The target was filamentous hemagglutinin from Xanthomonas.

Target sequence: MPTARFVQGVIAGADVGITAGNLLNQGRISGTGAVSLEARNDLLNQGQIQGRDVALVAGNNLVSEASM

Starting antibody Fv, with heavy (HC) and light (LC) chains each numbered sequentially: VH: EVQLVESGPALVKPTQTLTLTCSFSGFSLSTSNIHVSWIRQPPGKALEWLALILDGGGWHYITYSSSLKTRLTISKDTSKSQVVLTMTNMDPVDTATYYCARVRFTGRMSDTTLVLWGRGTLVTVSS VL: QPVLTQPPSASGTPGQRVTISCSGSSSNIGRKYVSWYQQVPGTAPKLLIYGNSNRPSGVPDRFSGSKSATSASLAISGLQSEDEADYYCAAWDNSGTNTLVFGGGTKLTVL

The predicted pose of the binder on its target:
């Protein structure tokens, strides 16, 4: 898995899974089903996350600066 | 005023699974931002954190005690505004008062605190 | 064993100032906010201090918190008989997966 992942555009699918050391979302992450975002350290959300079931995991900190 | 009430069995036999519920009551309480933690306290001993769920109305975050995570499951019953904790393979050393507490989340997980505690429920594990 | 270390007991007389220490590490107190909880015997805990030094509404200003390096301190000035309770510090810890940890608690006796 990558040490950092920056999402700036659109990631869409049925089920969406993203794993990284640090995860920054400034875009739109959308699933028609499960969305799973896992950061080994920090997960910072500044964009949109939509799905039937949205699970967030962070090993150090979760920061939500936008409506999800 | 918001109140939390723990419910579950007072007595559990060794090896059984414990199921506890945390219910919310109060005027004008929204269920869409249910953030809850479970804590236990053996008689005469220190507080021990068990689990936490943050539920932001469209996402969730869950974490467990490192030593107990294989035995614990925390979940939200969206239809009843309840949070449920299960703990498998109970043992007499698990005898404790179990508390649920409301978690204040303002956007950063590491700033969370246990702002309102339930009265606790004593669970005795014995043959 | 608790990750955060507190003295098991403390005491004072009415009107005195008492401090309770909480020793941790860089994976918790060193980088995370500290909270304190008061538990009067026979009752549930209640939040006393959050964000190292902030008091929730209803907590008297004679309770104060501070943090330096990997240690935190709760101070109670103007000690009163109703302050007799157990006091717990807490902080998030990320030495492994992210978990909330409590100190072992300090029993405060008002003499």
């Amino acid at each position: 898995m990558p040490t950092a992942r920056f999402v700036q555009g659109v990631i869409a699918g049925a089920d969406v899974g993203i794993t990284a050391g640090n995860l920054l979302n400034q875009g739109r992450i959308s699933g028609t089903g499960a969305v799973s975002l896992e950061a080994r350290n920090d997960l910072l959300n500044q964009g949109q996350i939509q799905g039937r079931d949205v699970a967030l995991v962070a090993g150090n900190n979760l920061v939500s600066e936008a409506s999800m | 005023e918001v109140q939390l009430v723990e419910s579950g069995p007072a007595l559990v036999k060794p090896t059984q699974t414990l199921t506890l519920t945390c219910s919310f009551s109060g005027f004008s309480l929204s269920t869409s931002n249910i953030h809850v933690s479970w804590i236990r306290q053996p008689p005469g001993k220190a507080l021990e954190w068990l689990a936490l769920i943050l539920d932001g109305g469209g996402w969730h975050y869950i974490t467990y005690s490192s030593s107990l995570k294989t035995r614990l499951t925390i979940s939200k019953d969206t239809s009843k505004s309840q949070v449920v904790l299960t703990m498998t393979n109970m043992d007499p050393v698990d005898t404790a008062t179990y508390y649920c507490a409301r978690v204040r989340f303002t956007g950063r997980m590491s700033d969370t605190t246990l702002v309102l505690w339930g009265r606790g429920t004593l669970v005795t594990v014995s043959s | 064993q608790p990750v955060l270390t507190q003295p098991p007991s403390a005491s004072g007389t009415p009107g005195q100032r008492v401090t309770i220490s909480c020793s941790g590490s860089s994976s918790n107190i060193g980088r995370k906010y500290v909270s304190w909880y008061q538990q009067v015997p026979g009752t549930a805990p209640k939040l006393l201090i959050y964000g190292n030094s902030n008091r929730p509404s209803g907590v008297p200003d004679r309770f104060s918190g501070s943090k330096s390096a990997t240690s935190a301190s709760l101070a109670i000035s103007g000690l009163q008989s109703e302050d007799e309770a157990d006091y717990y510090c807490a902080a998030w810890d990320n030495s492994g997966t992210n978990t909330l940890v409590f100190g072992g608690g300090t029993k405060l006796t008002v003499l």

All structures and outcomes described here were predicted by a model, and none was tested experimentally.

## Variant 1

The first variant combined HC W59G with LC K32R+N98D. HC W59 had rested against target V54, L56, L62 and M68, while both LC residues hydrogen-bonded to target N60. Following these substitutions, predicted binding was far weaker, and the starting antibody remained the working design. No reliable complex emerged. Stripping an indole from a hydrophobic patch was a plausible cause, although it was not tested alone.

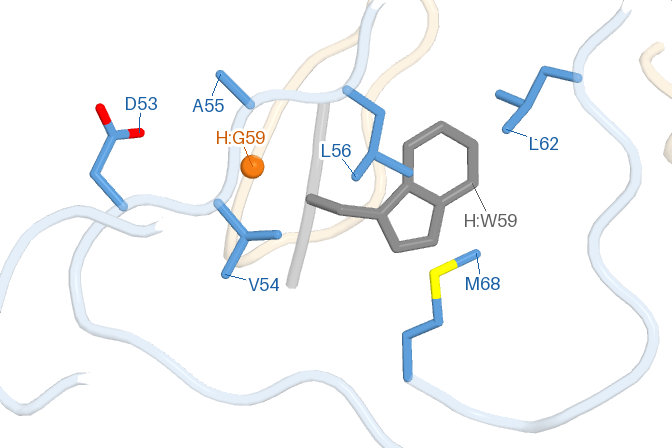
HC W59G laid onto the earlier pose near target V54, L56, L62 and M68, with the old side chain gray, the new residue orange and the target blue. The close-ups each come from a single predicted structure, whose polar contacts are dashed; the text goes by what most predictions agree on, which may be fewer bonds.

## Variant 2

HC S110D altered a CDR-H3 serine that hydrogen-bonded to target N61 through both backbone and side chain. The variant was predicted to bind more tightly and became the working design. Aspartate preserved those bonds and added packing against target N61, probably because its larger carboxylate fitted the asparagine amide more closely.

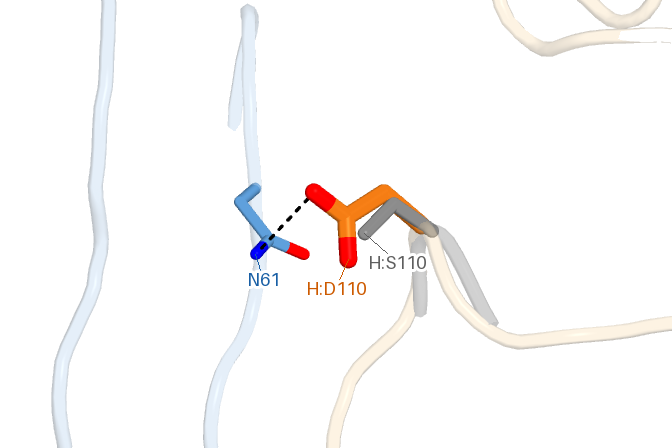
HC S110D beside target N61.

## Variant 3

HC Y61W was paired with LC N98T. The tyrosine had contacted target V57, A58 and L62 and hydrogen-bonded to the A58 backbone; the asparagine bonded to the backbone of target G59 and N60. Model output indicated severely impaired binding, with no dependable placement of the antibody. Tryptophan's bulk and missing hydroxyl, or threonine's shorter reach, may have been responsible.

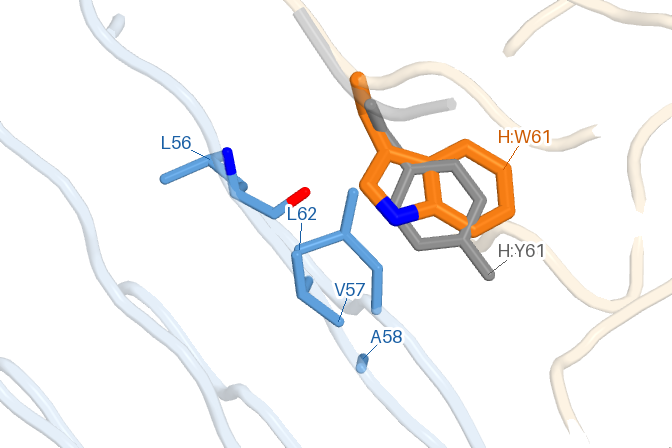
HC Y61W with target L56, V57, A58 and L62.

## Variant 4

HC L54M+G107T changed a leucine that grazed target L62 and a glycine whose backbone paired with that of target S64. Given these substitutions, the variant was expected to fall far short of the working design. Its binding geometry was uncertain, but a β-branched threonine may have disfavored a loop conformation accessible to glycine.

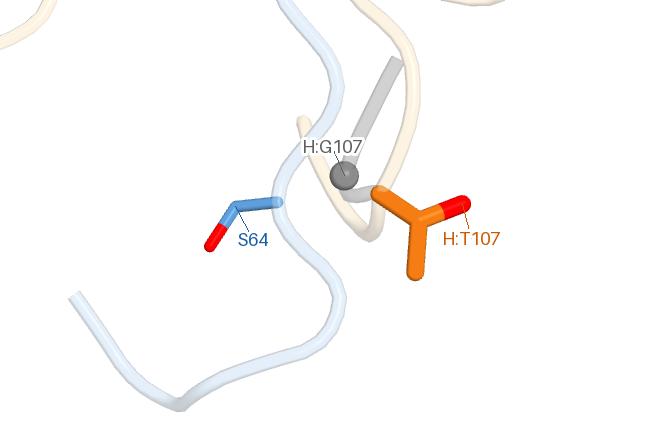
HC G107T near target S64.

## Variant 5

HC L54V+D110H and LC N98T altered the light contact with target L62 and the hydrogen bonds to target N61, G59 and N60. Against the target, this variant performed far worse in the model than the working design. No trustworthy structure resulted, though disturbing both partners of this polar stretch offered a possible explanation.

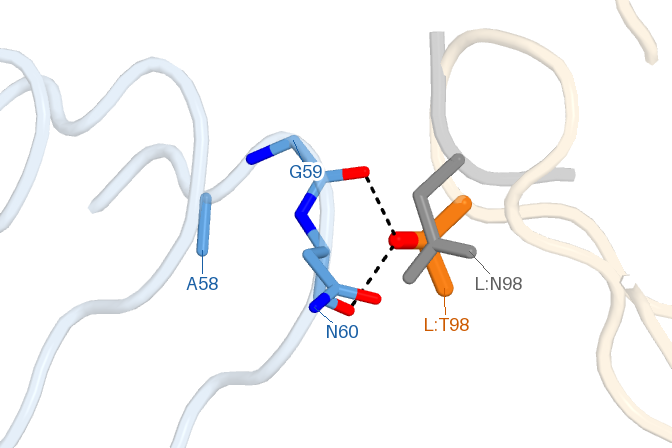
LC N98T with target A58, G59 and N60.

## Variant 6

HC Y61Q+F105H replaced the tyrosine lying against target V57, A58 and L62, and a phenylalanine without persistent target contact. Our model suggested that the pair greatly hindered recognition, and it could not settle on a complex. Exchanging two aromatic side chains for smaller, more polar ones may have cost hydrophobic packing.

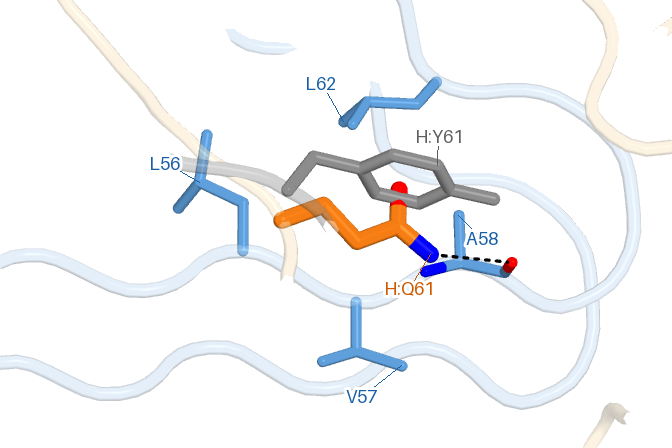
HC Y61Q near target L56, V57, A58 and L62.

## Variant 7

HC R108I accompanied LC N98T. The arginine had leaned on target V63, and the asparagine had packed and hydrogen-bonded with target G59 and N60. Following these substitutions, computed binding was much weaker. The antibody shifted, with isoleucine still against target V63 but threonine holding only a bond to the target G59 backbone. Losing this contact with target N60 plausibly mattered, although LC N98T never appeared alone.

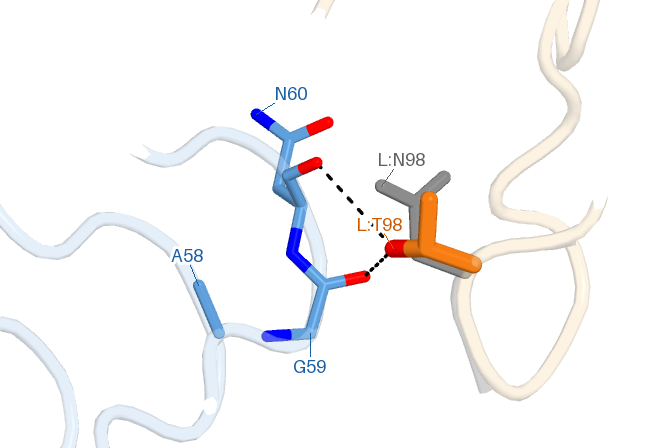
LC N98T beside target A58, G59 and N60.

## Variant 8

HC Y61M and LC G96S+T97E changed the tyrosine bonded to target A58 and two CDR-L3 residues that skimmed target G59. The variant was predicted to bind less tightly than the working design. Methionine lay against target L56, V57, A58 and L62 but lacked the hydrogen bond; LC S96 lost contact and LC E97 stayed marginal. Broader nonpolar packing apparently did not compensate for these losses.

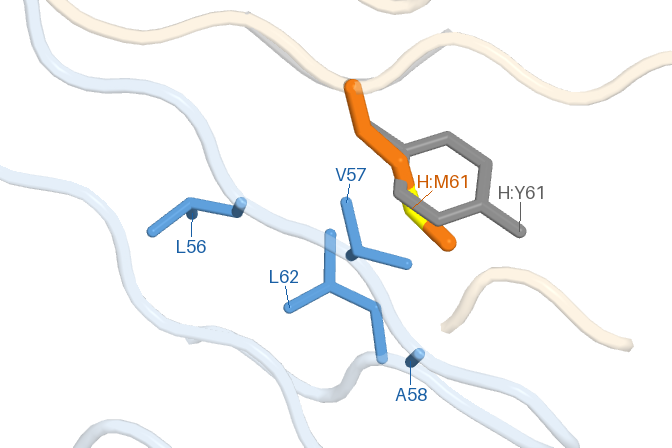
HC Y61M with target L56, V57, A58 and L62.

## Variant 9

HC G107P+R108M+D110A replaced the CDR-H3 partners of target S64, V63 and N61, respectively. Model output showed strongly impaired binding and left the complex unresolved. Proline lacks a backbone amide hydrogen and alanine's side chain cannot hydrogen-bond, so pairing along this target strand may have suffered at both ends.

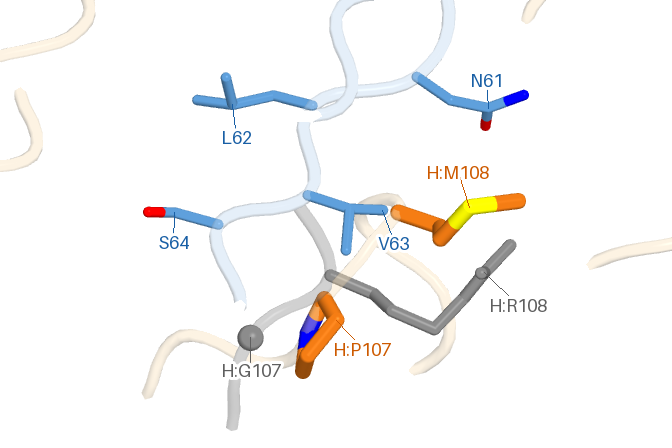
HC G107P+R108M along target N61, L62, V63 and S64.

## Variant 10

HC Y61H+F105W was combined with LC K32R. The tyrosine had engaged target V57, A58 and L62, the phenylalanine had no stable partner, and the lysine bonded to target N60. Given these substitutions, the variant was expected to fall short of the working design. Arginine kept the lysine's bonds, and HC W105 reached target L62 while HC W59 lost it. Histidine retained target L62 and bonded to the L56 backbone, but gave up V57 and A58, a likely source of the deficit.

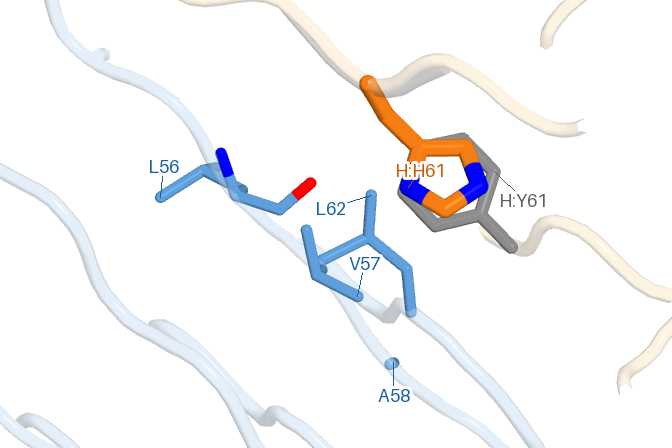
HC Y61H beside target L56, V57, A58 and L62.

## Variant 11

HC L54P+D110N altered the leucine brushing target L62 and the aspartate bonded to target N61. Against the target, its modelled performance was far below that of the working design, and no credible complex formed. Proline may have distorted CDR-H2, though loss of the aspartate's charge could also have contributed.

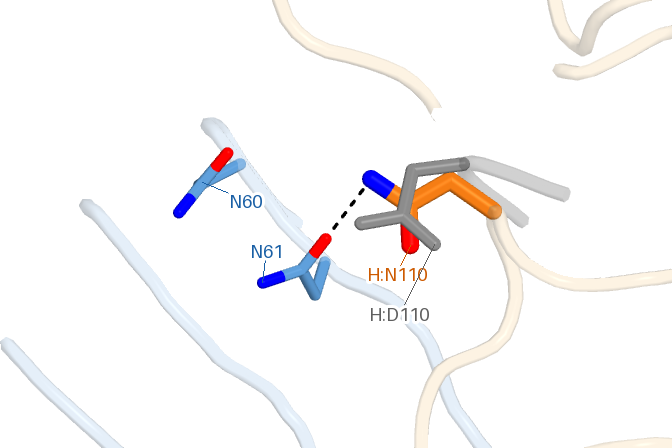
HC D110N near target N60 and N61.

## Variant 12

HC D55N+G58V changed two CDR-H2 residues, an aspartate without lasting target contact and a glycine that only grazed target V54. Our model suggested that the pair enhanced recognition, and both substitutions entered the working design. HC V58 formed a backbone hydrogen bond with target V54, while HC N55 remained unengaged. Meanwhile, HC W59 lost target L62, and HC H60 lost its side-chain bond to target V54. Valine's preference for extended conformations may have favored strand pairing, but its contribution was not isolated.

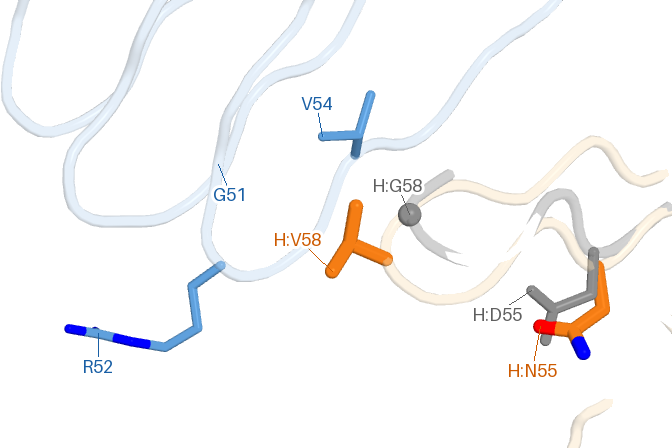
HC D55N+G58V with target G51, R52 and V54.

## Variant 13

HC G107Y+R108Y and LC N98Y placed tyrosines at positions that had contacted target S64, V63 and the G59–N60 loop. Following these substitutions, predicted binding was far weaker, with no well-defined arrangement of the partners. The large rings probably crowded sites where the backbones had approached closely.

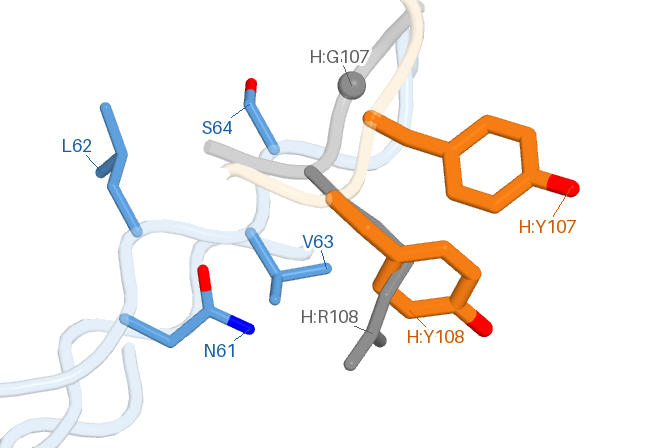
HC G107Y+R108Y laid onto the earlier pose beside target N61, L62, V63 and S64.

## Variant 14

HC F105W+T113P was joined by LC G96L. HC F105 now lightly touched target L62, HC T113 made no consistent contact, and LC G96 skimmed target G59. The variant was predicted to bind more tightly, and all three substitutions passed into the working design. Tryptophan settled against target L62, whereas proline stayed out of contact and leucine remained peripheral. The larger ring plausibly buried more hydrophobic surface, although indirect effects of its companions were possible, and the same contact had not rescued variant 10.

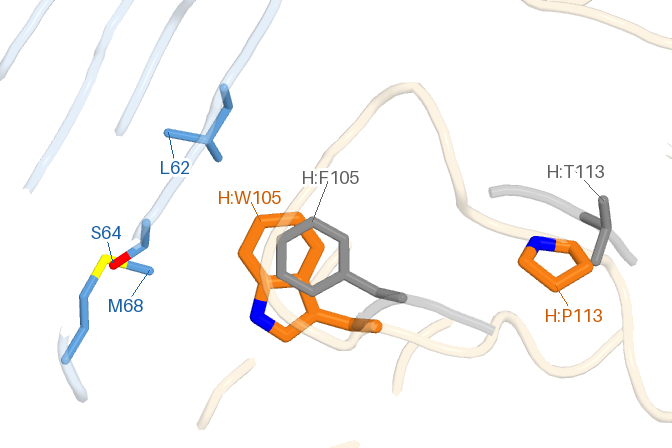
HC F105W+T113P with target L62, S64 and M68.

## Variant 15

HC W59V+D110Y replaced the tryptophan covering target V54, L56 and M68 and the aspartate bonded to target N61. Model output indicated greatly impaired binding, without an interpretable complex. Valine may have been too small for the hydrophobic patch, or tyrosine too large for the polar site.

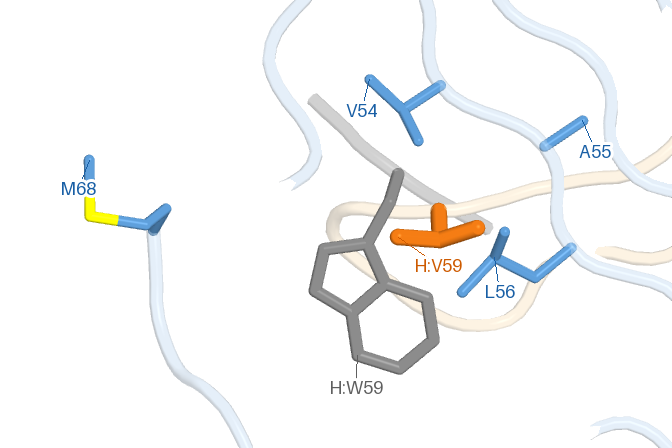
HC W59V near target V54, A55, L56 and M68.

## Variant 16

HC Y61M and LC K32H changed the residues hydrogen-bonded to target A58 and N60, respectively. Given these substitutions, the variant was expected to fall far short of the working design. The antibody could not be placed reliably, but methionine lacked the hydroxyl, and histidine may have lacked lysine's reach or charge.

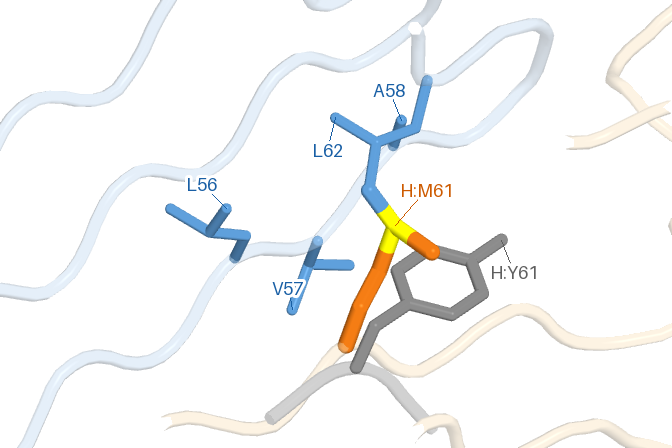
HC Y61M beside target L56, V57, A58 and L62.

## The resulting design

Variant 14 was the best overall, with predicted binding far better than that of the starting antibody. It carried HC D55N+G58V+F105W+S110D+T113P and LC G96L.

Final sequence: VH: EVQLVESGPALVKPTQTLTLTCSFSGFSLSTSNIHVSWIRQPPGKALEWLALILNGGVWHYITYSSSLKTRLTISKDTSKSQVVLTMTNMDPVDTATYYCARVRWTGRMDDTPLVLWGRGTLVTVSS VL: QPVLTQPPSASGTPGQRVTISCSGSSSNIGRKYVSWYQQVPGTAPKLLIYGNSNRPSGVPDRFSGSKSATSASLAISGLQSEDEADYYCAAWDNSLTNTLVFGGGTKLTVL

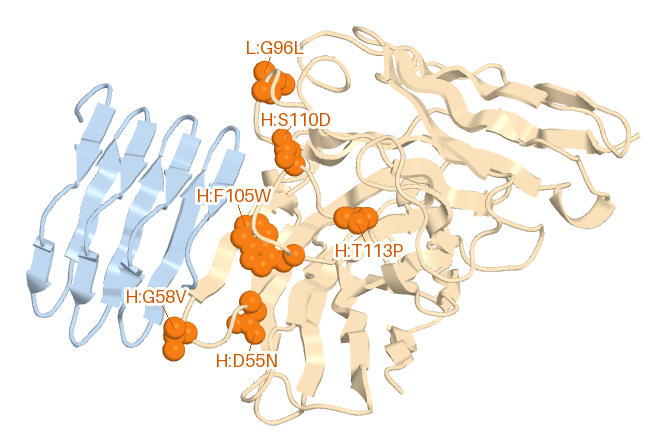
The final complex, with the target pale blue, the antibody pale orange and side chains differing from the start shown as orange spheres.

The predictions favored a binder that paired its backbone with two target strands: HC V58 and H60 along target V54–L56, and HC G107, M109 and D110 along target N61–S64. Large hydrophobic side chains covered the strands, with HC W59 over target V54, L56 and M68, and HC Y61, W105 and M109 around target L62. Tyrosine appeared to suit HC 61 because it combined packing with a hydrogen bond to target A58. The polar stretch between these patches favored hydrogen-bonding partners, namely LC K32, N94 and N98 at target N60, and a compact aspartate at HC 110 facing target N61. Only the last of these had its benefit isolated.

Within the limits of combined substitutions, the predictions argued against shrinking HC W59, replacing HC Y61 or LC N98, adding a side chain at HC G107, or exchanging HC D110. They favored keeping those residues while extending backbone pairing and hydrophobic cover from positions that had touched the target only lightly.